# Binding a Streptomyces acyl carrier protein with a helical minibinder

Target, an acyl carrier protein from Streptomyces: MERQELVLIIEKALSEVLERPVSGLTEETALFDELQLTSLAVLGMLMSVEEATGISVDPEGLDIDDLRTLGSFADYVEAAIREEEIHKEEGTS

Starting binder, 91 residues: SEEERRRERYRRFLREAEEIYNAVIAELRREGLYDEEDEDEIIMIFLRILINAVRRAAEEEEDYGGLIVEIAEEADGIIERFRRRKAERAQ

Here is the predicted structure of the unmutated complex.
Amino acid sequence: MERQELVLIIEKALSEVLERPVSGLTEETALFDELQLTSLAVLGMLMSVEEATGISVDPEGLDIDDLRTLGSFADYVEAAIREEEIHKEEGTS
Amino acid sequence: SEEERRRERYRRFLREAEEIYNAVIAELRREGLYDEEDEDEIIMIFLRILINAVRRAAEEEEDYGGLIVEIAEEADGIIERFRRRKAERAQ
């Protein structure tokens, strides 16, 4: 999955939880300070991203640093996708 | 429909959980225990509680009412943790 495609998935998830279109976001966009997400909105974003990408978020492995900006959250999701792909590769003959 | 009733129960659960979160913040502010430096910590504690609760409801068909009680108990724990922290700083 390309980075740009992932960013669009995250933007769509944010639009859904904020109940308004969001566009023009950058990787430096601060999720809490600029978008003012609540914990409930972050939960909704996580659930939407899980559905779109197939990852499973580990609450014990999630850190506030993973949520500071769009870019850091995209990094988290990319790492989770890569780990899922590694499991599939090891499981194929 | 059954799907509509399930969605309504889930939405009610989310509203009740949000009310608990807001009550925690309000109580911490009232007691002078809330600091901007603590906001990240509280957000993450509550987010983890919510993720775990939603997964238990989905995987184990647990009653949302029981999960809300557990969230409220954990929320009391957050307040007590911050009270204890303030007492330690005063020493």

The site combined hydrophobic residues of the target, including Phe32, Leu40, Val42, Leu43, Leu46 and Ile64, with polar Ser39, acidic Glu50 and a loop bearing Pro59 and Leu62. The binder's second helix lay across this surface, while its first helix touched the target's Leu40.

All structures and binding effects described here were computed, and none was measured. Each candidate was compared with the baseline, the best design up to that point.

## 1. Arg55 to His

This mutation was expected to help. On the binder's second helix, Arg55 had formed a salt bridge with the target's Glu50 and a hydrogen bond to its Val57 backbone. Histidine kept only a hydrogen bond to Glu50, but the binder's Val54 gained contact with the target's Met47. The shorter side chain may have let the helix settle more snugly. This candidate became the baseline.

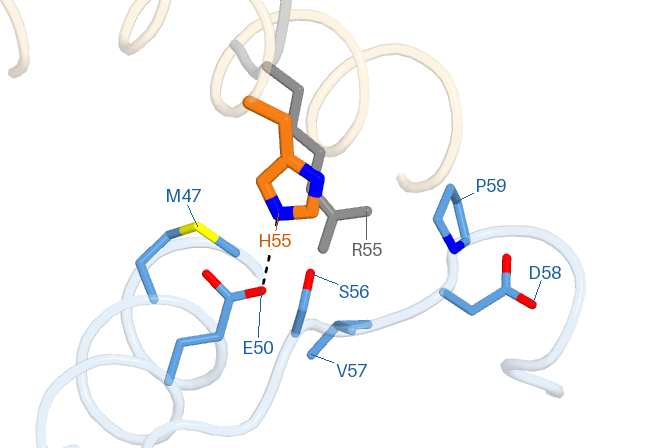
Arg55 to His near the target's Met47, Glu50 and Val57, with the old side chain gray, the new one orange and target residues blue. Each close-up shows one of several predicted models, with close polar atoms joined by dashes; some don't hold up in repeat predictions, and the text doesn't count them.

## 2. His55 to Asn

The candidate was predicted to bind worse. Asparagine lost the hydrogen bond to the target's Glu50 and only grazed Val57 and Pro59. Although polar, it was probably too short to reach the carboxylate, and His55 stayed.

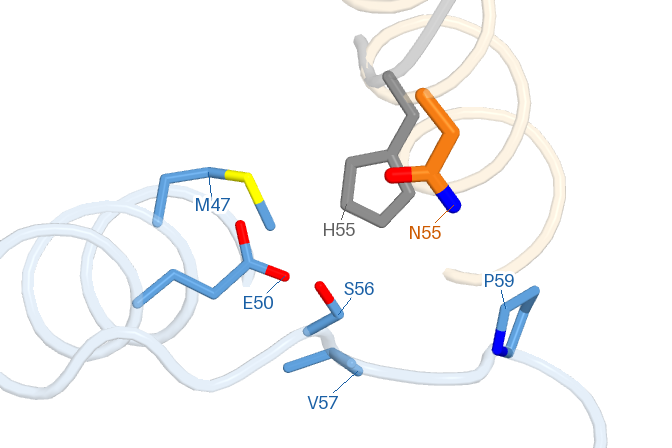
His55 to Asn beside the target's Glu50, Val57 and Pro59.

## 3. Met44 to Phe and His55 to Phe

Together these mutations were expected to hurt badly, and no reliable complex emerged. Flexible Met44 had nestled against the target's Leu62, Asp63 and Ile64, where a rigid ring might fit poorly. Phenylalanine at 55 could not hydrogen-bond to Glu50. Either could have been responsible, and both were dropped.

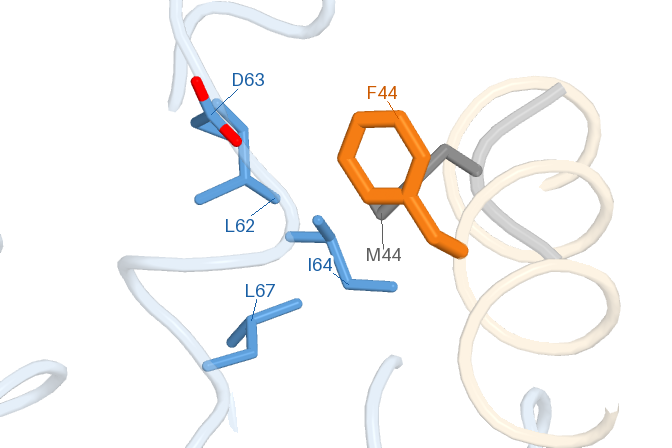
Met44 to Phe with the target's Leu62, Asp63, Ile64 and Leu67.

## 4. Arg48 to Leu

Predicted binding was far worse, and the binder's placement became uncertain. Arg48, midway along the second helix, had rested on the target's Pro59 and hydrogen-bonded to the backbone of Pro59 and Leu62. Leucine has no side-chain donor, so it presumably could not secure that loop.

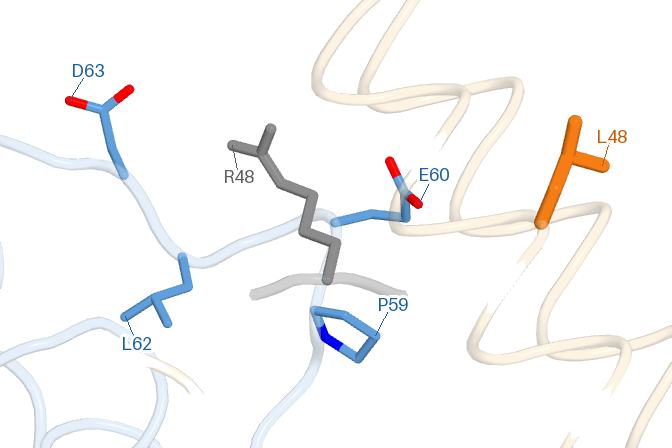
Arg48 to Leu, overlaid on the baseline's pose, near the target's Pro59 and Leu62.

## 5. Asn52 to Gln

This mutation was expected to make little difference. Both amides lay against the target's Pro59, and the binder's His55 added some packing on Glu50. The position seemed to tolerate the extra length, but the baseline kept Asn52.

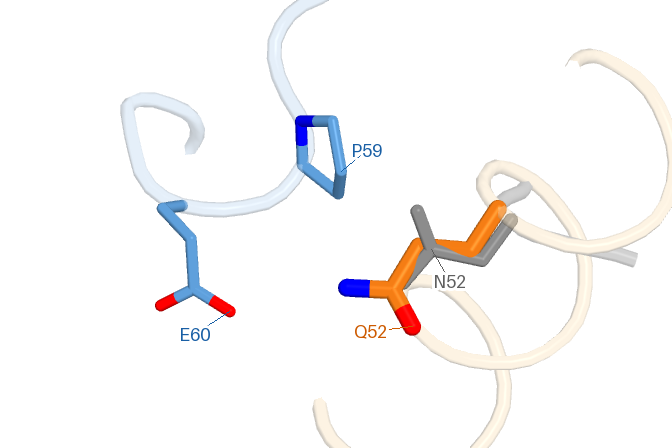
Asn52 to Gln next to the target's Pro59 and Glu60.

## 6. Leu47 to Ser

The serine candidate was predicted to bind better. Leu47 had sat at the center of the interface against the target's Val42, Leu43 and Leu46. Serine kept the Val42 contact and added a hydrogen bond to the target's Ser39. Nearby, the binder's Ile43 reached Thr38, and its Asp40 met Phe32 while approaching the like-charged Asp33.

Giving up hydrophobic contact is usually costly, but here a small polar residue may have allowed a closer fit around Ser39. Ser47 joined His55 in the baseline.

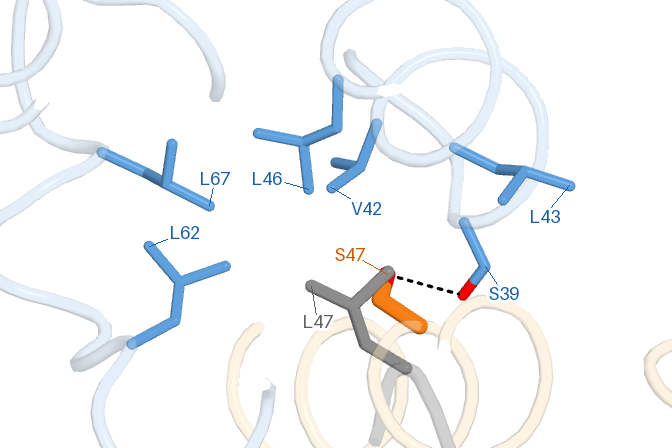
Leu47 to Ser among the target's Ser39, Val42, Leu43 and Leu46.

## 7. Ile43 to Leu

A large loss of binding was predicted for this isomer. The binder's Ile43 had touched the target's Phe32, Thr38 and Ser39, and its backbone had hydrogen-bonded to Ser39. Leucine lost that bond and the Thr38 contact, while the binder's Asp40 and Met44 both left Phe32. Branching close to the backbone apparently suited this spot better.

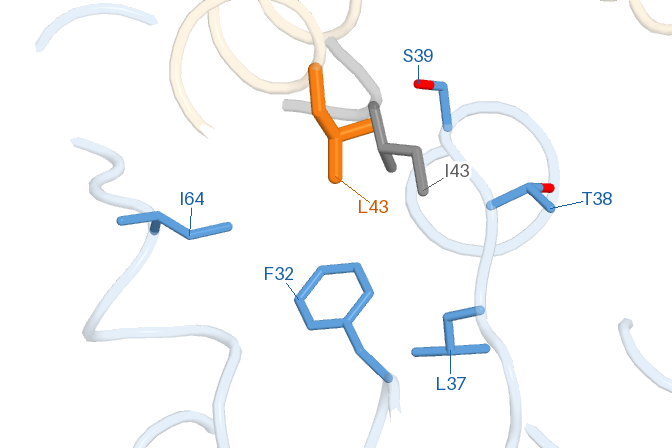
Ile43 to Leu against the target's Phe32, Thr38 and Ser39.

## 8. Phe46 to His

Histidine here was expected to hurt severely. Like the binder's Phe46, it packed against the target's Ser39, and it added a hydrogen bond to that residue. However, the bond from the binder's Ile43 backbone to Ser39 disappeared. One polar contact thus replaced another, which did not readily explain so large a decline.

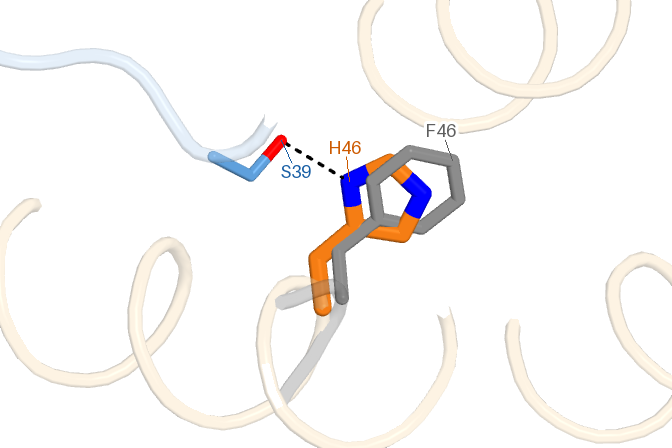
Phe46 to His beside the target's Ser39.

## 9. Asp40 to Asn and Leu50 to Gln

This pair was predicted to bind much worse. Asparagine at binder position 40 kept contact with the target's Phe32 and Ile64 and removed the likely repulsion from Asp33. Glutamine at 50 still touched the target's Leu43 but left Ser39, which also lost its bond to the Ile43 backbone. This candidate alone could not separate the two effects.

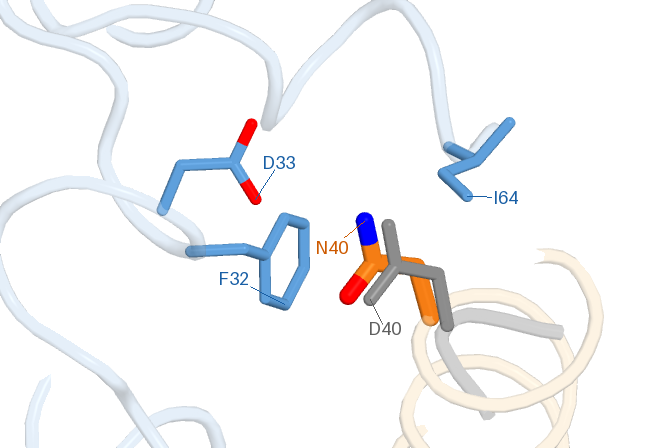
Asp40 to Asn near the target's Phe32, Asp33 and Ile64.

## 10. Ile51 to Phe

The larger side chain was expected to hurt. Ile51 had packed against the target's Leu46 and Pro59, and the ring extended this to Leu43, Glu50 and Val57. Farther along the helix, the binder's Asp40 lost touch with Ile64. The added bulk may have shifted the helix, offsetting the wider contact.

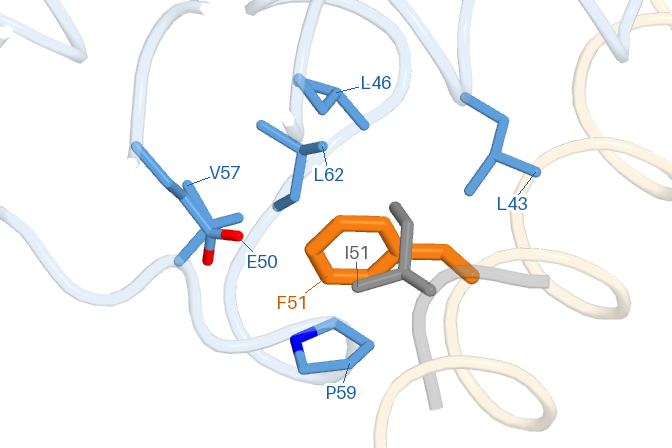
Ile51 to Phe among the target's Leu43, Leu46, Glu50, Val57 and Pro59.

## 11. Leu50 to Gln

On its own, this mutation was predicted to make binding far worse. Glutamine again kept the target's Leu43 but left Ser39, and the Ile43 backbone bond was again lost. The binder's Asp40 traded its Phe32 contact for a salt bridge with the target's Arg68.

A polar amide probably made a poor cover for the target's Leu43. This mutation was enough to account for the decline in candidate 9, leaving the effect of Asn40 unknown.

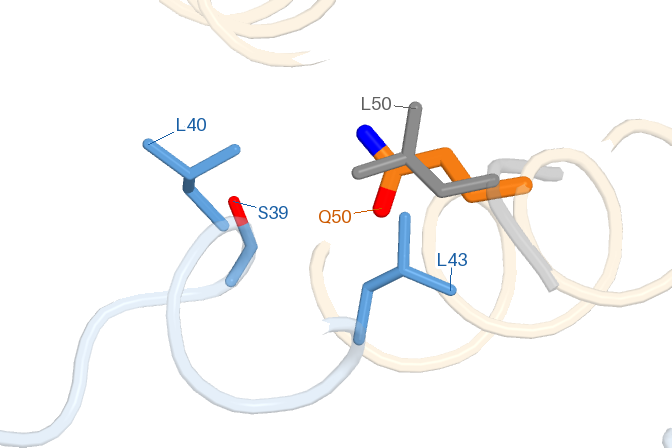
Leu50 to Gln facing the target's Ser39, Leu40 and Leu43.

## 12. Glu18 to Arg

Reversing this charge on the first helix was expected to hurt considerably. Both side chains lay on the target's Leu40, although in the mutant the binder's Met44 lost contact with Phe32. The contacts offered no clear reason for so large an effect.

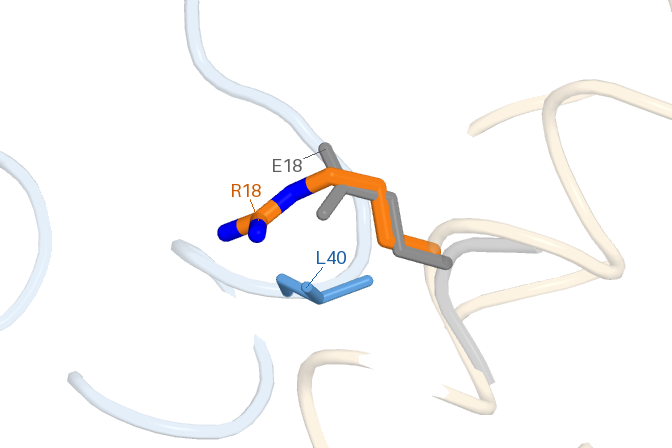
Glu18 to Arg against the target's Leu40.

## 13. Asp40 to Ala

The prediction was for worse binding. Alanine removed the negative charge near the target's Asp33, but it lost Phe32 and scarcely reached Ile64. The Ile43 backbone and Leu50 of the binder also let go of Ser39. The packing that aspartate supplied seemed to outweigh its awkward charge.

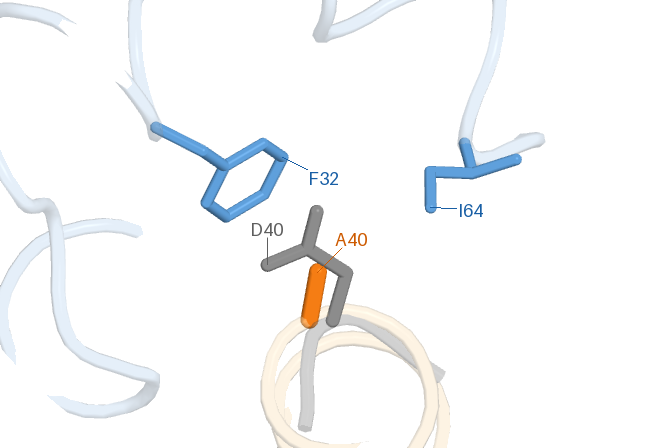
Asp40 to Ala near the target's Phe32 and Ile64.

## 14. Tyr21 to Arg

Arginine at this first-helix position was predicted to bind far worse. Like tyrosine, it only brushed the target's Ser39. Elsewhere the binder's Glu18 lost the target's Leu40, and its Asp40 lost Phe32. The long, positive side chain may have unsettled the interface without gaining a partner.

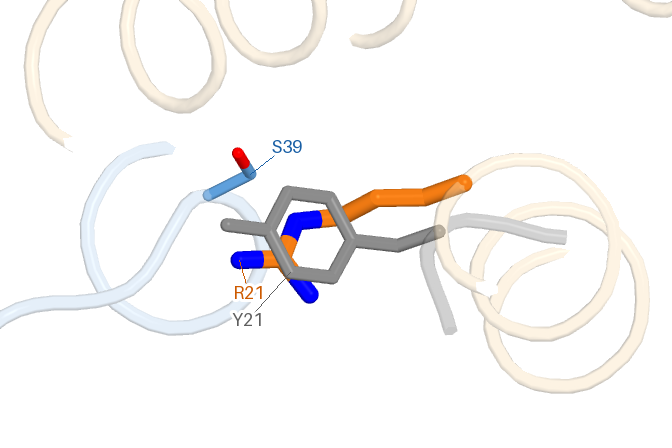
Tyr21 to Arg near the target's Ser39.

## 15. Tyr21 to Glu and Ile43 to Val

These two mutations together were expected to help. Glutamate formed a hydrogen bond to the target's Ser39, which tyrosine had hardly touched. Valine, branched like isoleucine, kept the contacts with Phe32, Thr38 and Ser39, though not the backbone hydrogen bond.

The binder's Ile51 gained the target's Leu43, while Asp40 left Ile64, Phe46 left Ser39 and Arg48 lost its bond to Pro59. Glu21 may have supplied Ser39 with a better partner, but neither mutation was tested alone. Both entered the baseline.

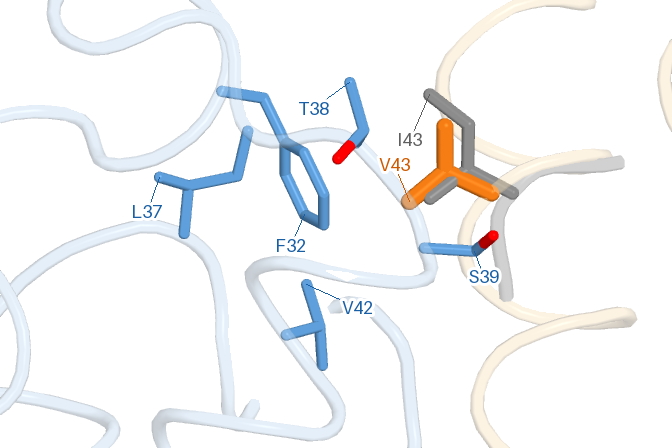
Ile43 to Val among the target's Phe32, Thr38, Ser39 and Val42.

## 16. Arg48 to Tyr

This mutation was expected to hurt greatly, and no dependable binding arrangement was found. The baseline's Arg48 still rested on the target's Pro59 and hydrogen-bonded to the Leu62 backbone. Tyrosine has a donor, but its rigid ring probably could not reproduce arginine's geometry. As with leucine, the loop appeared to lose its anchor.

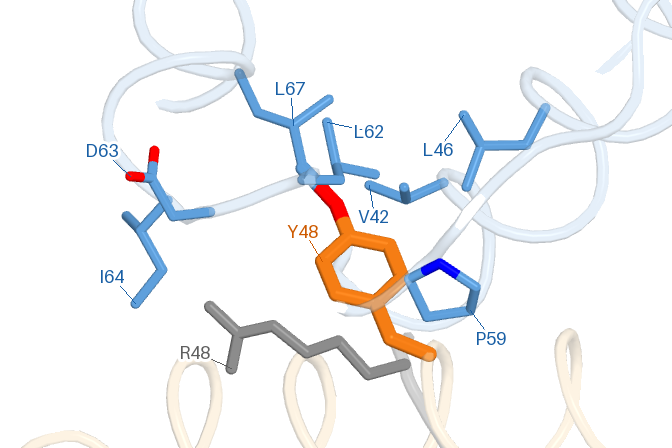
Arg48 to Tyr near the target's Pro59, Leu62 and Asp63.

## The best design and what the target favored

Candidate 15, carrying Glu21, Val43, Ser47 and His55, was the best overall. It was predicted to bind far better than the starting design, with a confidently modelled interface.

Final sequence: SEEERRRERYRRFLREAEEIENAVIAELRREGLYDEEDEDEIVMIFSRILINAVHRAAEEEEDYGGLIVEIAEEADGIIERFRRRKAERAQ

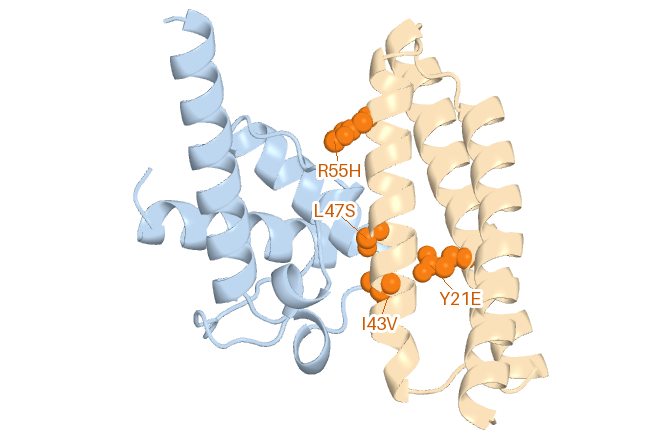
The final complex, with the target pale blue, the binder pale orange and the side chains that differ from the start as orange spheres.

The predictions favored arginine at binder position 48 to hold the target's loop backbone, and histidine at 55 to reach Glu50. Between the polar contacts lay aliphatic side chains of moderate size: Met44 against the target's Phe32, Leu62, Ile64 and Leu67, Leu50 against its Leu40 and Leu43, and Ile51 against its Leu46 and Pro59.

Around the target's Ser39, the favored combination was glutamate at binder position 21, a beta-branched residue at 43 and a small serine at 47, which in the final model touched Val42 but no longer bonded to Ser39. Glu18, Asp40 and Phe46 were best left in place, while position 52 accepted either amide.

The predictions argued against arginine at 18 or 21, leucine at 43, the polar replacements tried at 46 and 50, shortening Asp40 or His55, an aromatic ring at 51, and leucine or tyrosine in place of Arg48.